# Designing a minibinder for a DUF402 protein

A tryptophan, with its broad, flat ring, marks this site on a DUF402 domain-containing protein from Chloroflexota. The starting design is an 81-residue minibinder.

Target sequence: MPGMNELTIYKCDAHGKVIWQYQGQVSSREGSIIVVISYFNREDTPFQGIVFKTNDRFIETFYTDRWYNMFEIHDREDGHIKGWYCNIGRPAELKGKSGLFYEDLALDLWVTPDGTQQVLDEDEFYALKLDNDTQAQALAGLAQVQEFFYCKFKA

Starting binder: MKVREVTLSEEQEERLWRAADENPDANSPEVREAVVEALGLDVDPDDIEVYVYRSPFGSSIIVDLPDDDDGEVDHLRLPRR

A model of the two together, with the target as the first chain:
């Protein structure tokens, strides 16, 4: 039901063109932070030695002032965390009644439950040939989310 | 917002994505012709632009149609099963 704590999430390419969209239920909005709950709506998909299962629960944290987001992935059956998938992109923007837009810059961070980090798609990122300022912001965003997980797992 | 999602039959989707997978350039004649055929468009394949996006959470084809009297170019989004 549109407008009832539901957002349409619009994933955009580096030029602002919408390339993917889906619905999510808003769990919280606090300052620059928007948390959305969504469910994996594809068939079981192998990834990095695990499987994303249909209806795995995604807790998606978007920031209107940071160059990354974080998708925390929970198994549909027992709820255990499978990992964090973090997209590097321009800060999210709320537009219209119920839209959230973010520009994906083809650079991602995968973090396993034990804290191991893997940067993904660096070749694709550099192939975008982003202007220097945008590229620097994206790389700073990557470094920031890497530092967040480094500190999280430093015990 | 100018994005319209289009649902293809399984056969149409398979043919279209095969063309996209076999052709490194999404704007090759093969891919543009496959798009026009799959969507039943009444446009010249040379008048559209095609973009292919792939990710572990979903892939899609975006089709930019020629401008019309109403202004901005519409985007058709064709998600992959």
């Amino acid at each position: 039901m549109p407008g009832m704590n539901e957002l349409t999430i619009y994933k955009c390419d580096a030029h602002g063109k919408v390339i993917w969209q889906y619905q999510g239920q808003v769990s919280s909005r606090e300052g620059s932070i928007i948390v959305v709950i969504s469910y994996f709506n594809r068939e079981d998909t192998p990834f990095q030695g695990i499987v994303f299962k249909t209806n795995d629960r995604f807790i998606e944290t978007f920031y209107t002032d940071r160059w990354y987001n974080m998708f925390e992935i929970h198994d549909r059956e027992d709820g255990h965390i499978k990992g964090w998938y973090c997209n590097i992109g321009r800060p999210a923007e709320l537009k219209g009644k119920s839209g959230l837009f973010y520009e994906d810059l083809a650079l991602d961070l995968w973090v396993t439950p034990d804290g191991t980090q893997q940067v993904l798609d660096e070749d694709e990122f550099y192939a975008l040939k982003l202007d220097n300022d945008t590229q620097a912001q994206a790389l700073a965003g990557l470094a920031q989310v890497q530092e967040f997980f480094y500190c999280k797992f430093k015990a | 917002m100018k994005v319209r999602e289009v649902t293809l039959s399984e056969e149409q989707e398979e043919r279209l994505w095969r063309a996209a997978d076999e052709n490194p350039d999404a704007n090759s004649p093969e891919v543009r012709e496959a798009v026009v055929e799959a969507l039943g468009l009444d446009v010249d394949p040379d008048d559209i632009e095609v973009y292919v996006y792939r990710s572990p959470f979903g892939s899609s084809i975006i089709v930019d149609l020629p401008d019309d009297d109403d202004g901005e170019v519409d985007h058709l989004r064709l998600p992959r099963r």

All structures here are predicted, and every effect on binding is computed from them rather than measured.

The tryptophan is the target's W20, which follows K17, V18 and I19 along a stretch facing the binder's strands. A binder loop also reaches an aromatic cluster formed by the target's F40, F47, F52, F58 and Y85. Each trial mutates the current lead, initially the starting design, and its mutations carry forward only if the variant ranks higher.

## The aromatic cluster and the central strands

Trial 1. Is P56Y/I62Y likely to improve, impair or maintain binding?

Prediction: likely impairs it. The variant has no reliable docked position. In the lead, the binder's loop residue P56 rests against the target's F47 and Y85, while I62, on the third strand, lies over the target's K17 and I19. Tyrosine may be too bulky at either position.

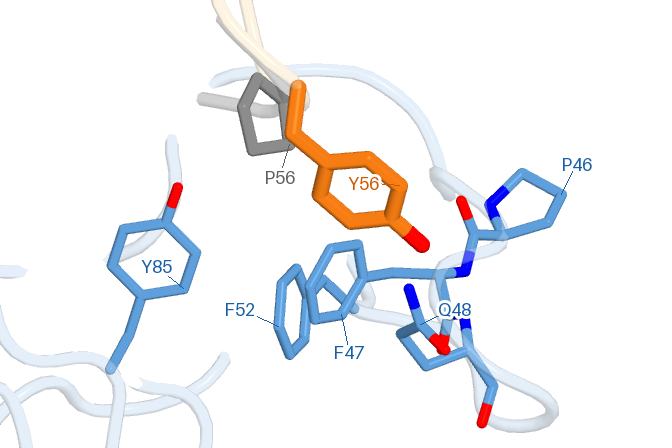
P56Y laid onto the earlier pose near target F47, F52 and Y85, with the old side chain gray, the new one orange and target residues blue. Only one of the repeated predictions is pictured each time, with dashes for its possible hydrogen bonds; the discussion ignores those that don't recur across predictions.

Trial 2. What's the verdict on Y53H/I62V?

Prediction: unfavourable, with weaker binding and an uncertain pose. The binder's Y53, on the second strand, hydrogen-bonds to the target's D13 and leans on I19. Histidine is shorter and may not reach as well. Valine also trims the side chain facing the target's K17 and I19, so the blame cannot be assigned.

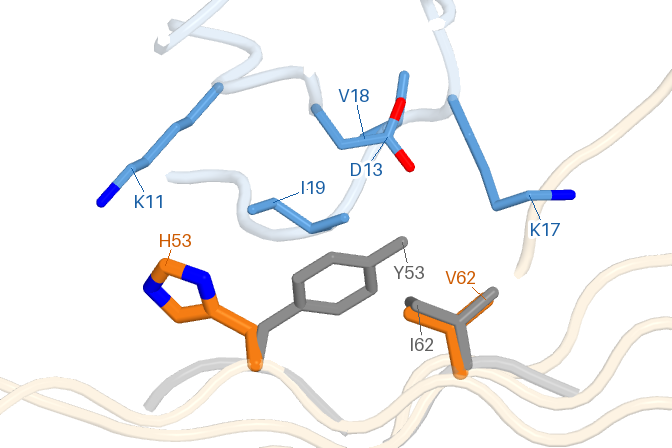
Y53H/I62V laid onto the earlier pose beside target K11, D13, K17 and I19.

Trial 3. Is S60E/D64E expected to enhance or reduce affinity?

Prediction: expected to reduce it. The model cannot place this binder with confidence. On its third strand, S60 had hydrogen-bonded to the backbone of target I19 beside W20, and D64 had formed a salt bridge with target K17. A long, charged glutamate may fit poorly at 60, while at 64 it keeps the charge but changes the reach.

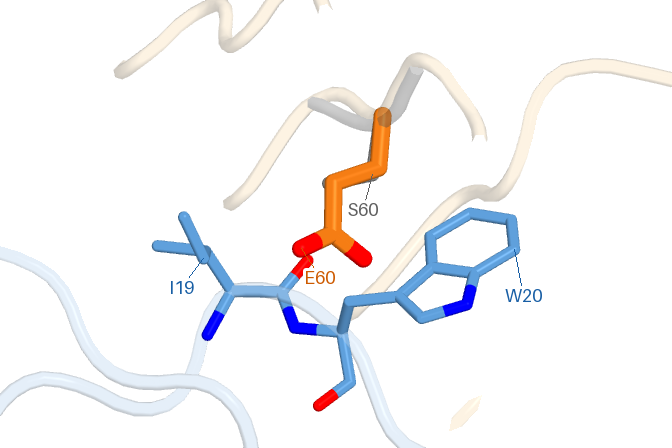
S60E laid onto the earlier pose next to target I19 and W20.

Trial 4. Consider G58K/D64E. Does it raise, lower or preserve binding?

Prediction: lowers it, leaving no dependable pose. The binder's G58, at the start of the third strand, only grazes the target's W20 and R42. Lysine would bring a positive charge near that arginine, though the lengthened acid facing target K17 could also be responsible.

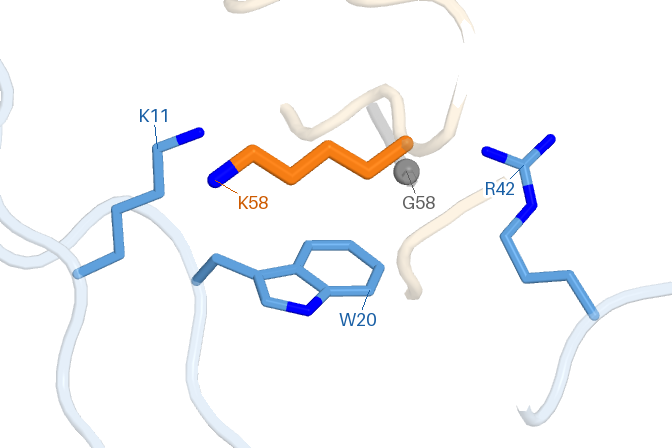
G58K laid onto the earlier pose among target K11, W20 and R42.

## Around the tryptophan

Trial 5. Which direction does binding move with V3L/Y53E/R77E/R81P?

Prediction: downward, and the docking becomes uncertain. In the lead, binder V3 touches target V18, binder R77 lies against target W20, and the terminal R81 skims target R42. The mutations also swap the binder's Y53 ring for an acid near the target's acidic D13. Repulsion there is plausible, but it is only one of several possible causes.

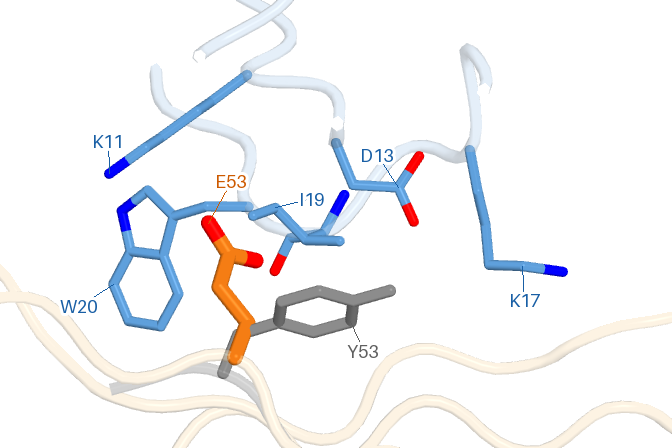
Y53E laid onto the earlier pose near target K11, D13, I19 and W20.

Trial 6. Is K2N/R77F a stronger or weaker binder than the current lead?

Prediction: much stronger, and it becomes the lead. On the binder's fourth strand, arginine 77 touched only the target's W20, whereas phenylalanine also covers I19 and Q21. The binder's Y53 shifts its hydrogen bond from target D13 to K11 and settles against that lysine. Position 2 makes no lasting contact either way, so a nonpolar ring meeting the tryptophan is the likelier explanation.

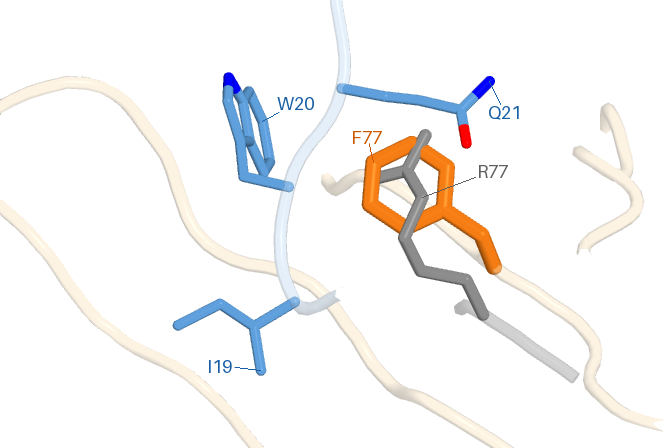
R77F beside target I19, W20 and Q21.

Trial 7. Should S59E/L65A improve, impair or maintain binding?

Prediction: likely maintains it, so neither mutation is kept. The binder's S59, on the third strand, just brushed target W20, and glutamate forms a salt bridge with target R42. Meanwhile binder F57 loses touch with target F40, which may offset the gain. Loop position 65 stays off the interface.

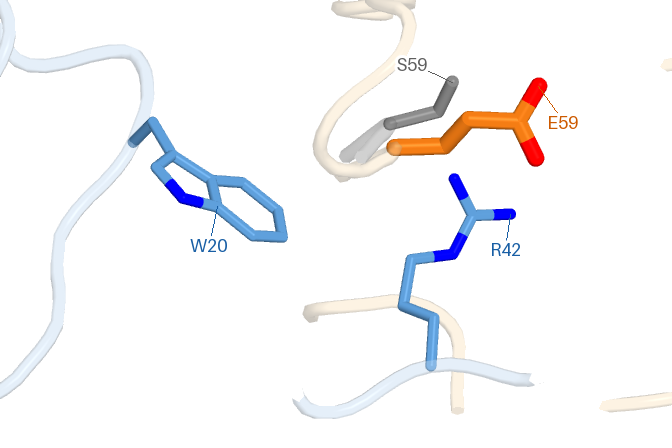
S59E with target W20 and R42.

Trial 8. What's the verdict on I62F/F77Y?

Prediction: strongly unfavourable, with much weaker binding and no trustworthy pose. One mutation puts a rigid ring where isoleucine met the target's K17 and I19. The other adds a hydroxyl to the ring covering the target's I19, W20 and Q21. Both variants with an aromatic at 62 have fared poorly, which suggests limited room, although neither isolates that change.

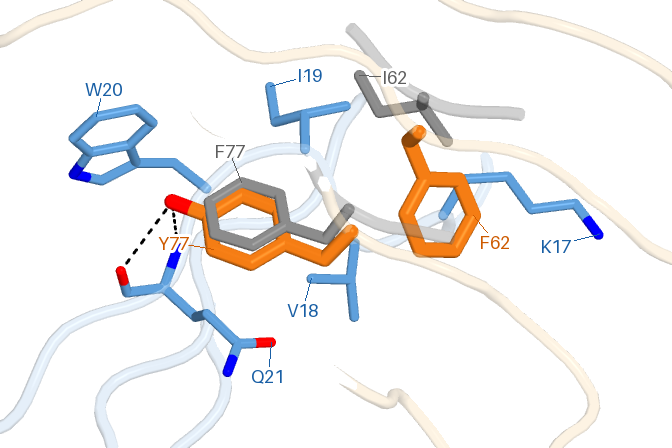
I62F/F77Y along the target stretch from K17 to Q21.

## The strands facing the target's K17 to W20

Trial 9. Is E13D/S60A/I62T/H75T expected to enhance or reduce affinity?

Prediction: expected to enhance it, making this the new lead. Binder A60 still touches target W20 but lacks serine's backbone hydrogen bond, and T62 retains target I19 while releasing K17. On the fourth strand, H75 had touched target K17 and hydrogen-bonded to the V18 backbone, whereas threonine hardly reaches K17. The binder's helical position 13 makes no steady contact.

Binder F77 also loses target I19, and binder P79 loses target W20. With so much given up, the contacts do not explain the improvement.

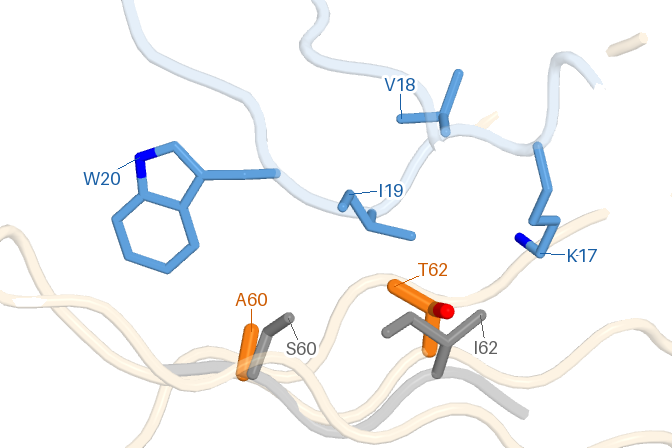
I62T/S60A facing target K17, V18, I19 and W20.

Trial 10. Consider M1L/Y51I. Does it raise, lower or preserve binding?

Prediction: raises it greatly, and both mutations join the lead. The binder's first residue moves from the target's V18 to F101, a good nonpolar partner for leucine. On the second strand, isoleucine 51 lies against target K17 as tyrosine did. Binder T62 now hydrogen-bonds to the backbone of target V18, suggesting that the strands sit together more snugly, though neither mutation can be credited alone.

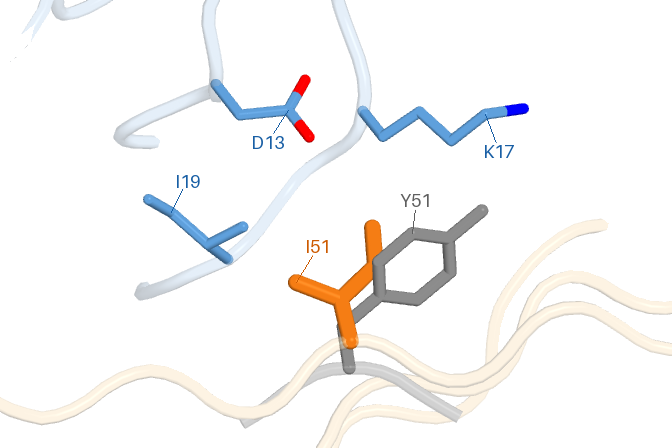
Y51I near target D13, K17 and I19.

Trial 11. Which direction does binding move with E10P/D64I?

Prediction: it stays about flat, and the lead stands. Isoleucine 64 trades the salt bridge to target K17 for nonpolar contact with the same lysine, while binder T62 slips off target I19. Position 10, in the binder's helix, has no steady target contact. The salt bridge appears dispensable, perhaps because lysine's hydrocarbon stem offers another way to hold it.

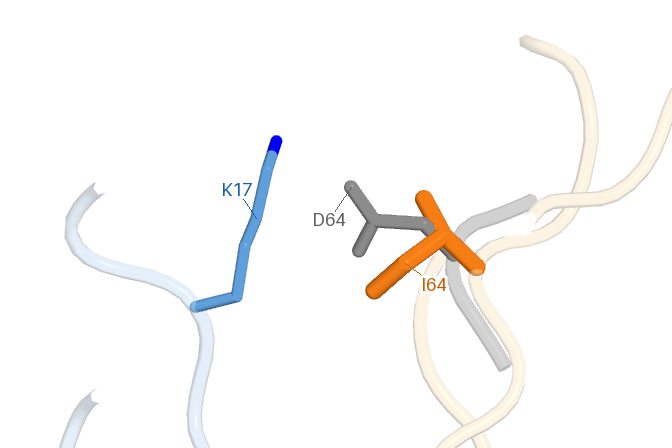
D64I beside target K17.

Trial 12. Is S59E/D70R a stronger or weaker binder than the current lead?

Prediction: about on par with it, so it is set aside. Here glutamate 59 only skims target W20, like serine, and forms no salt bridge. Binder F57 again lets go of target F40. The charge reversal at 70 falls in a binder loop that does not engage the target.

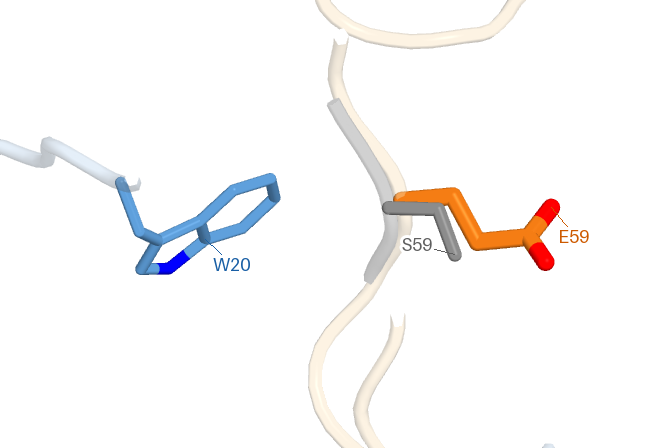
S59E next to target W20.

## The binder's rings and the loop between its strands

Trial 13. Is Y53A/F77R likely to improve, impair or maintain binding?

Prediction: likely impairs it severely, and no clear pose emerges. The binder's Y53 had hydrogen-bonded to target K11 and covered K11, I19 and W20, while F77 met W20 and Q21. Removing both rings probably strips much of the tryptophan's cover. The starting design docked with arginine at 77, so the lost tyrosine may matter more for the pose.

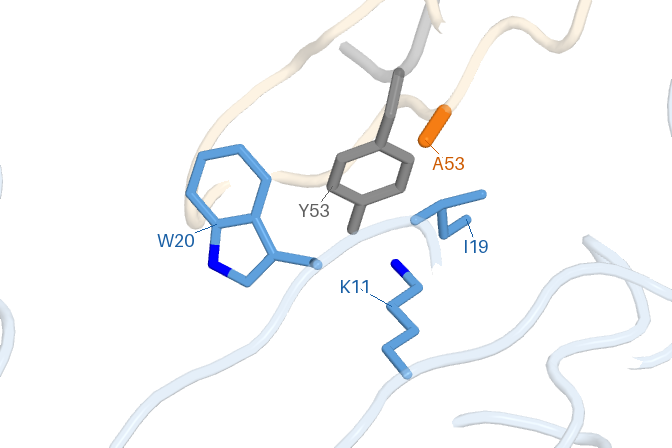
Y53A near target K11, I19 and W20.

Trial 14. What's the verdict on I51W/P56Y/G58W/F77I?

Prediction: strongly unfavourable, with much weaker binding despite new contacts. Binder W51 still meets target K17, and Y56 keeps target F47 while exchanging Y85 for a hydrogen bond to D121. Binder I77 holds target W20 but loses Q21.

The binder's W58 spreads over target K11, I19 and W20, while its Y53 loses both K11 and W20. The new tryptophan may be displacing a better-suited tyrosine, although the other mutations could contribute.

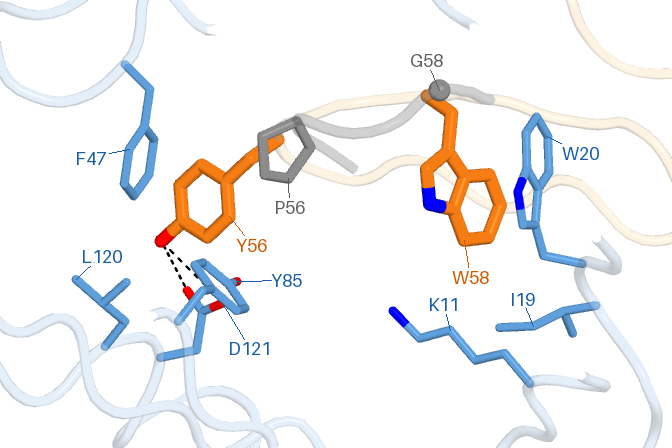
P56Y/G58W among target K11, I19, W20, F47, Y85 and D121.

Trial 15. Is S28A/S59E/A60S/D64I expected to enhance or reduce affinity?

Prediction: expected to do neither, and nothing carries forward. Binder S60 restores the hydrogen bond to the target's I19 backbone, and binder F77 regains I19 as T62 loses it. Isoleucine 64 gives up the salt bridge and scarcely reaches target K17. Glutamate 59 remains marginal beside target W20, and loop position 28 is off the interface. The changes may cancel, or each may matter little.

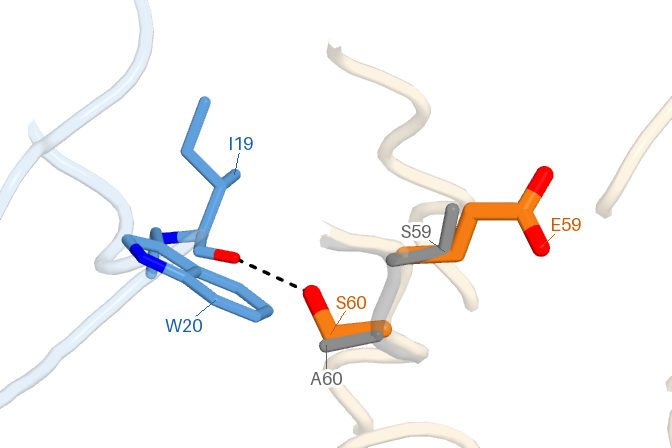
A60S/S59E beside target I19 and W20.

Trial 16. Consider P56W/F77Q. Does it raise, lower or preserve binding?

Prediction: lowers it sharply, with no settled pose. Tryptophan replaces the compact proline that nestled against target F47 and Y85, possibly crowding them or loosening the binder's loop. Glutamine puts a polar amide where phenylalanine covered target W20 and Q21. Either could hurt.

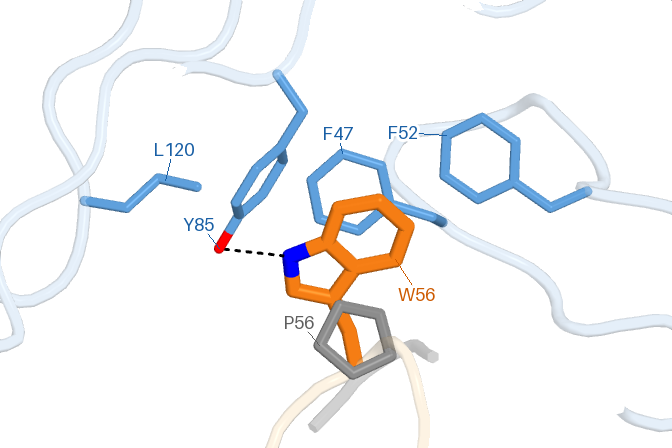
P56W near target F47, F52, Y85 and L120.

Trial 17. Which direction does binding move with D46G/S59E?

Prediction: essentially nowhere, so the lead is retained. The binder's loop position 46 has no steady contact, glutamate 59 grazes target W20 as serine did, and binder F57 parts from target F40. Across different partner mutations, S59E has looked tolerated without being useful.

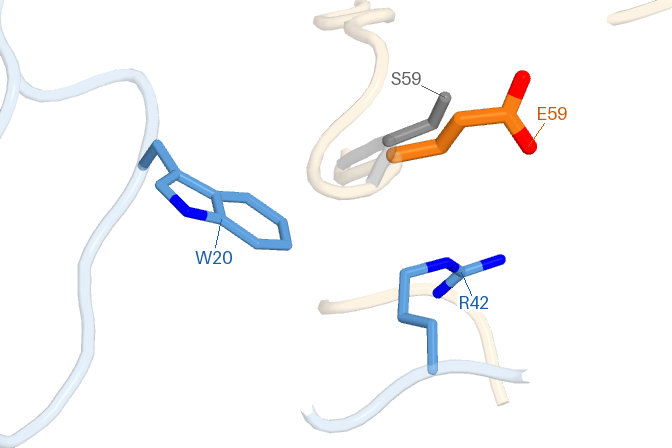
S59E near target W20 and R42.

Trial 18. Is F57Y/R80M a stronger or weaker binder than the current lead?

Prediction: much weaker, and its placement is unreliable. The binder's loop residue F57 sits among the target's F40, F52, F58 and Y85, where a hydroxyl could be buried without a partner. Near the binder's end, R80 hydrogen-bonds to target R42 through its backbone, which methionine could also do. That makes F57Y the likelier culprit.

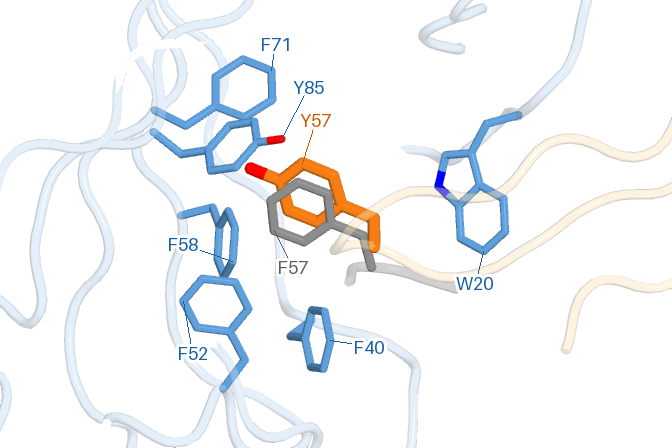
F57Y among target F40, F52, F58, F71 and Y85.

## Beside the target's V18

Trial 19. Should V3L/T62V improve, impair or maintain binding?

Prediction: likely maintains it, and neither mutation is adopted. On the binder's first strand, leucine 3 keeps target V18 but loses Y10. Valine 62 resembles threonine in shape and still touches target I19, but has no hydroxyl for the hydrogen bond to the V18 backbone. That bond seems optional, and valine's acceptability here points toward Y53H as the problem in trial 2.

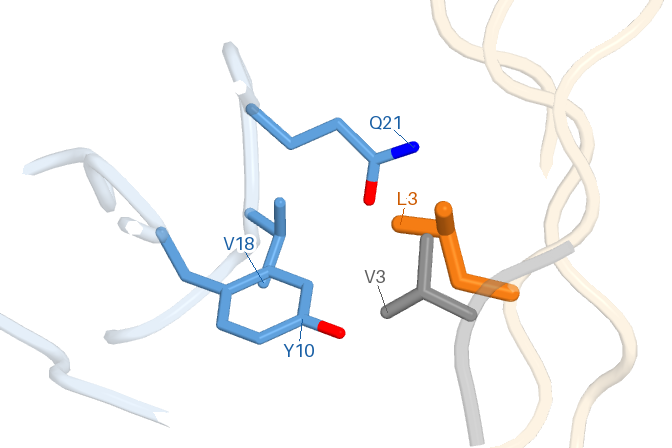
V3L near target Y10, V18 and Q21.

## The whole interface

The best design is the lead from trial 10, carrying M1L/K2N/E13D/Y51I/S60A/I62T/H75T/R77F. It is predicted to bind far better than the starting design, with a confidently modelled interface.

Final binder: LNVREVTLSEEQDERLWRAADENPDANSPEVREAVVEALGLDVDPDDIEVIVYRSPFGSAITVDLPDDDDGEVDTLFLPRR

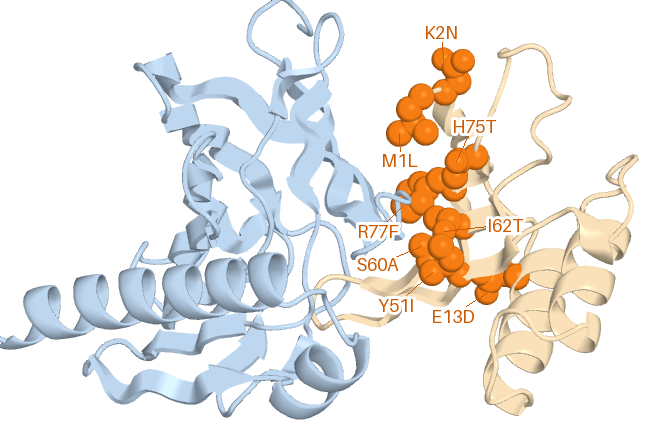
The final complex, with the target pale blue, the binder pale orange and side chains that differ from the start as orange spheres.

The predictions favor rings around the target's W20: phenylalanine at binder position 77 and tyrosine at 53, which also hydrogen-bonds to target K11. For the target's aromatic cluster, they favor a binder loop with proline at 56 and phenylalanine at 57.

Elsewhere, compact side chains suit the modelled interface: glycine at binder position 58, alanine or serine at 60, and threonine or valine at 62. The binder's L1 and V3 supply nonpolar contact with target F101, Y10 and V18. Target K17 is met by binder I51 and the acids E49 and D64, although D64 appears replaceable.

Since mutations always came in groups, the warnings are inferences. The predictions argue against replacing the rings at binder positions 53 and 77, adding a hydroxyl at 57, or placing large side chains at 56, 58, 60 and 62.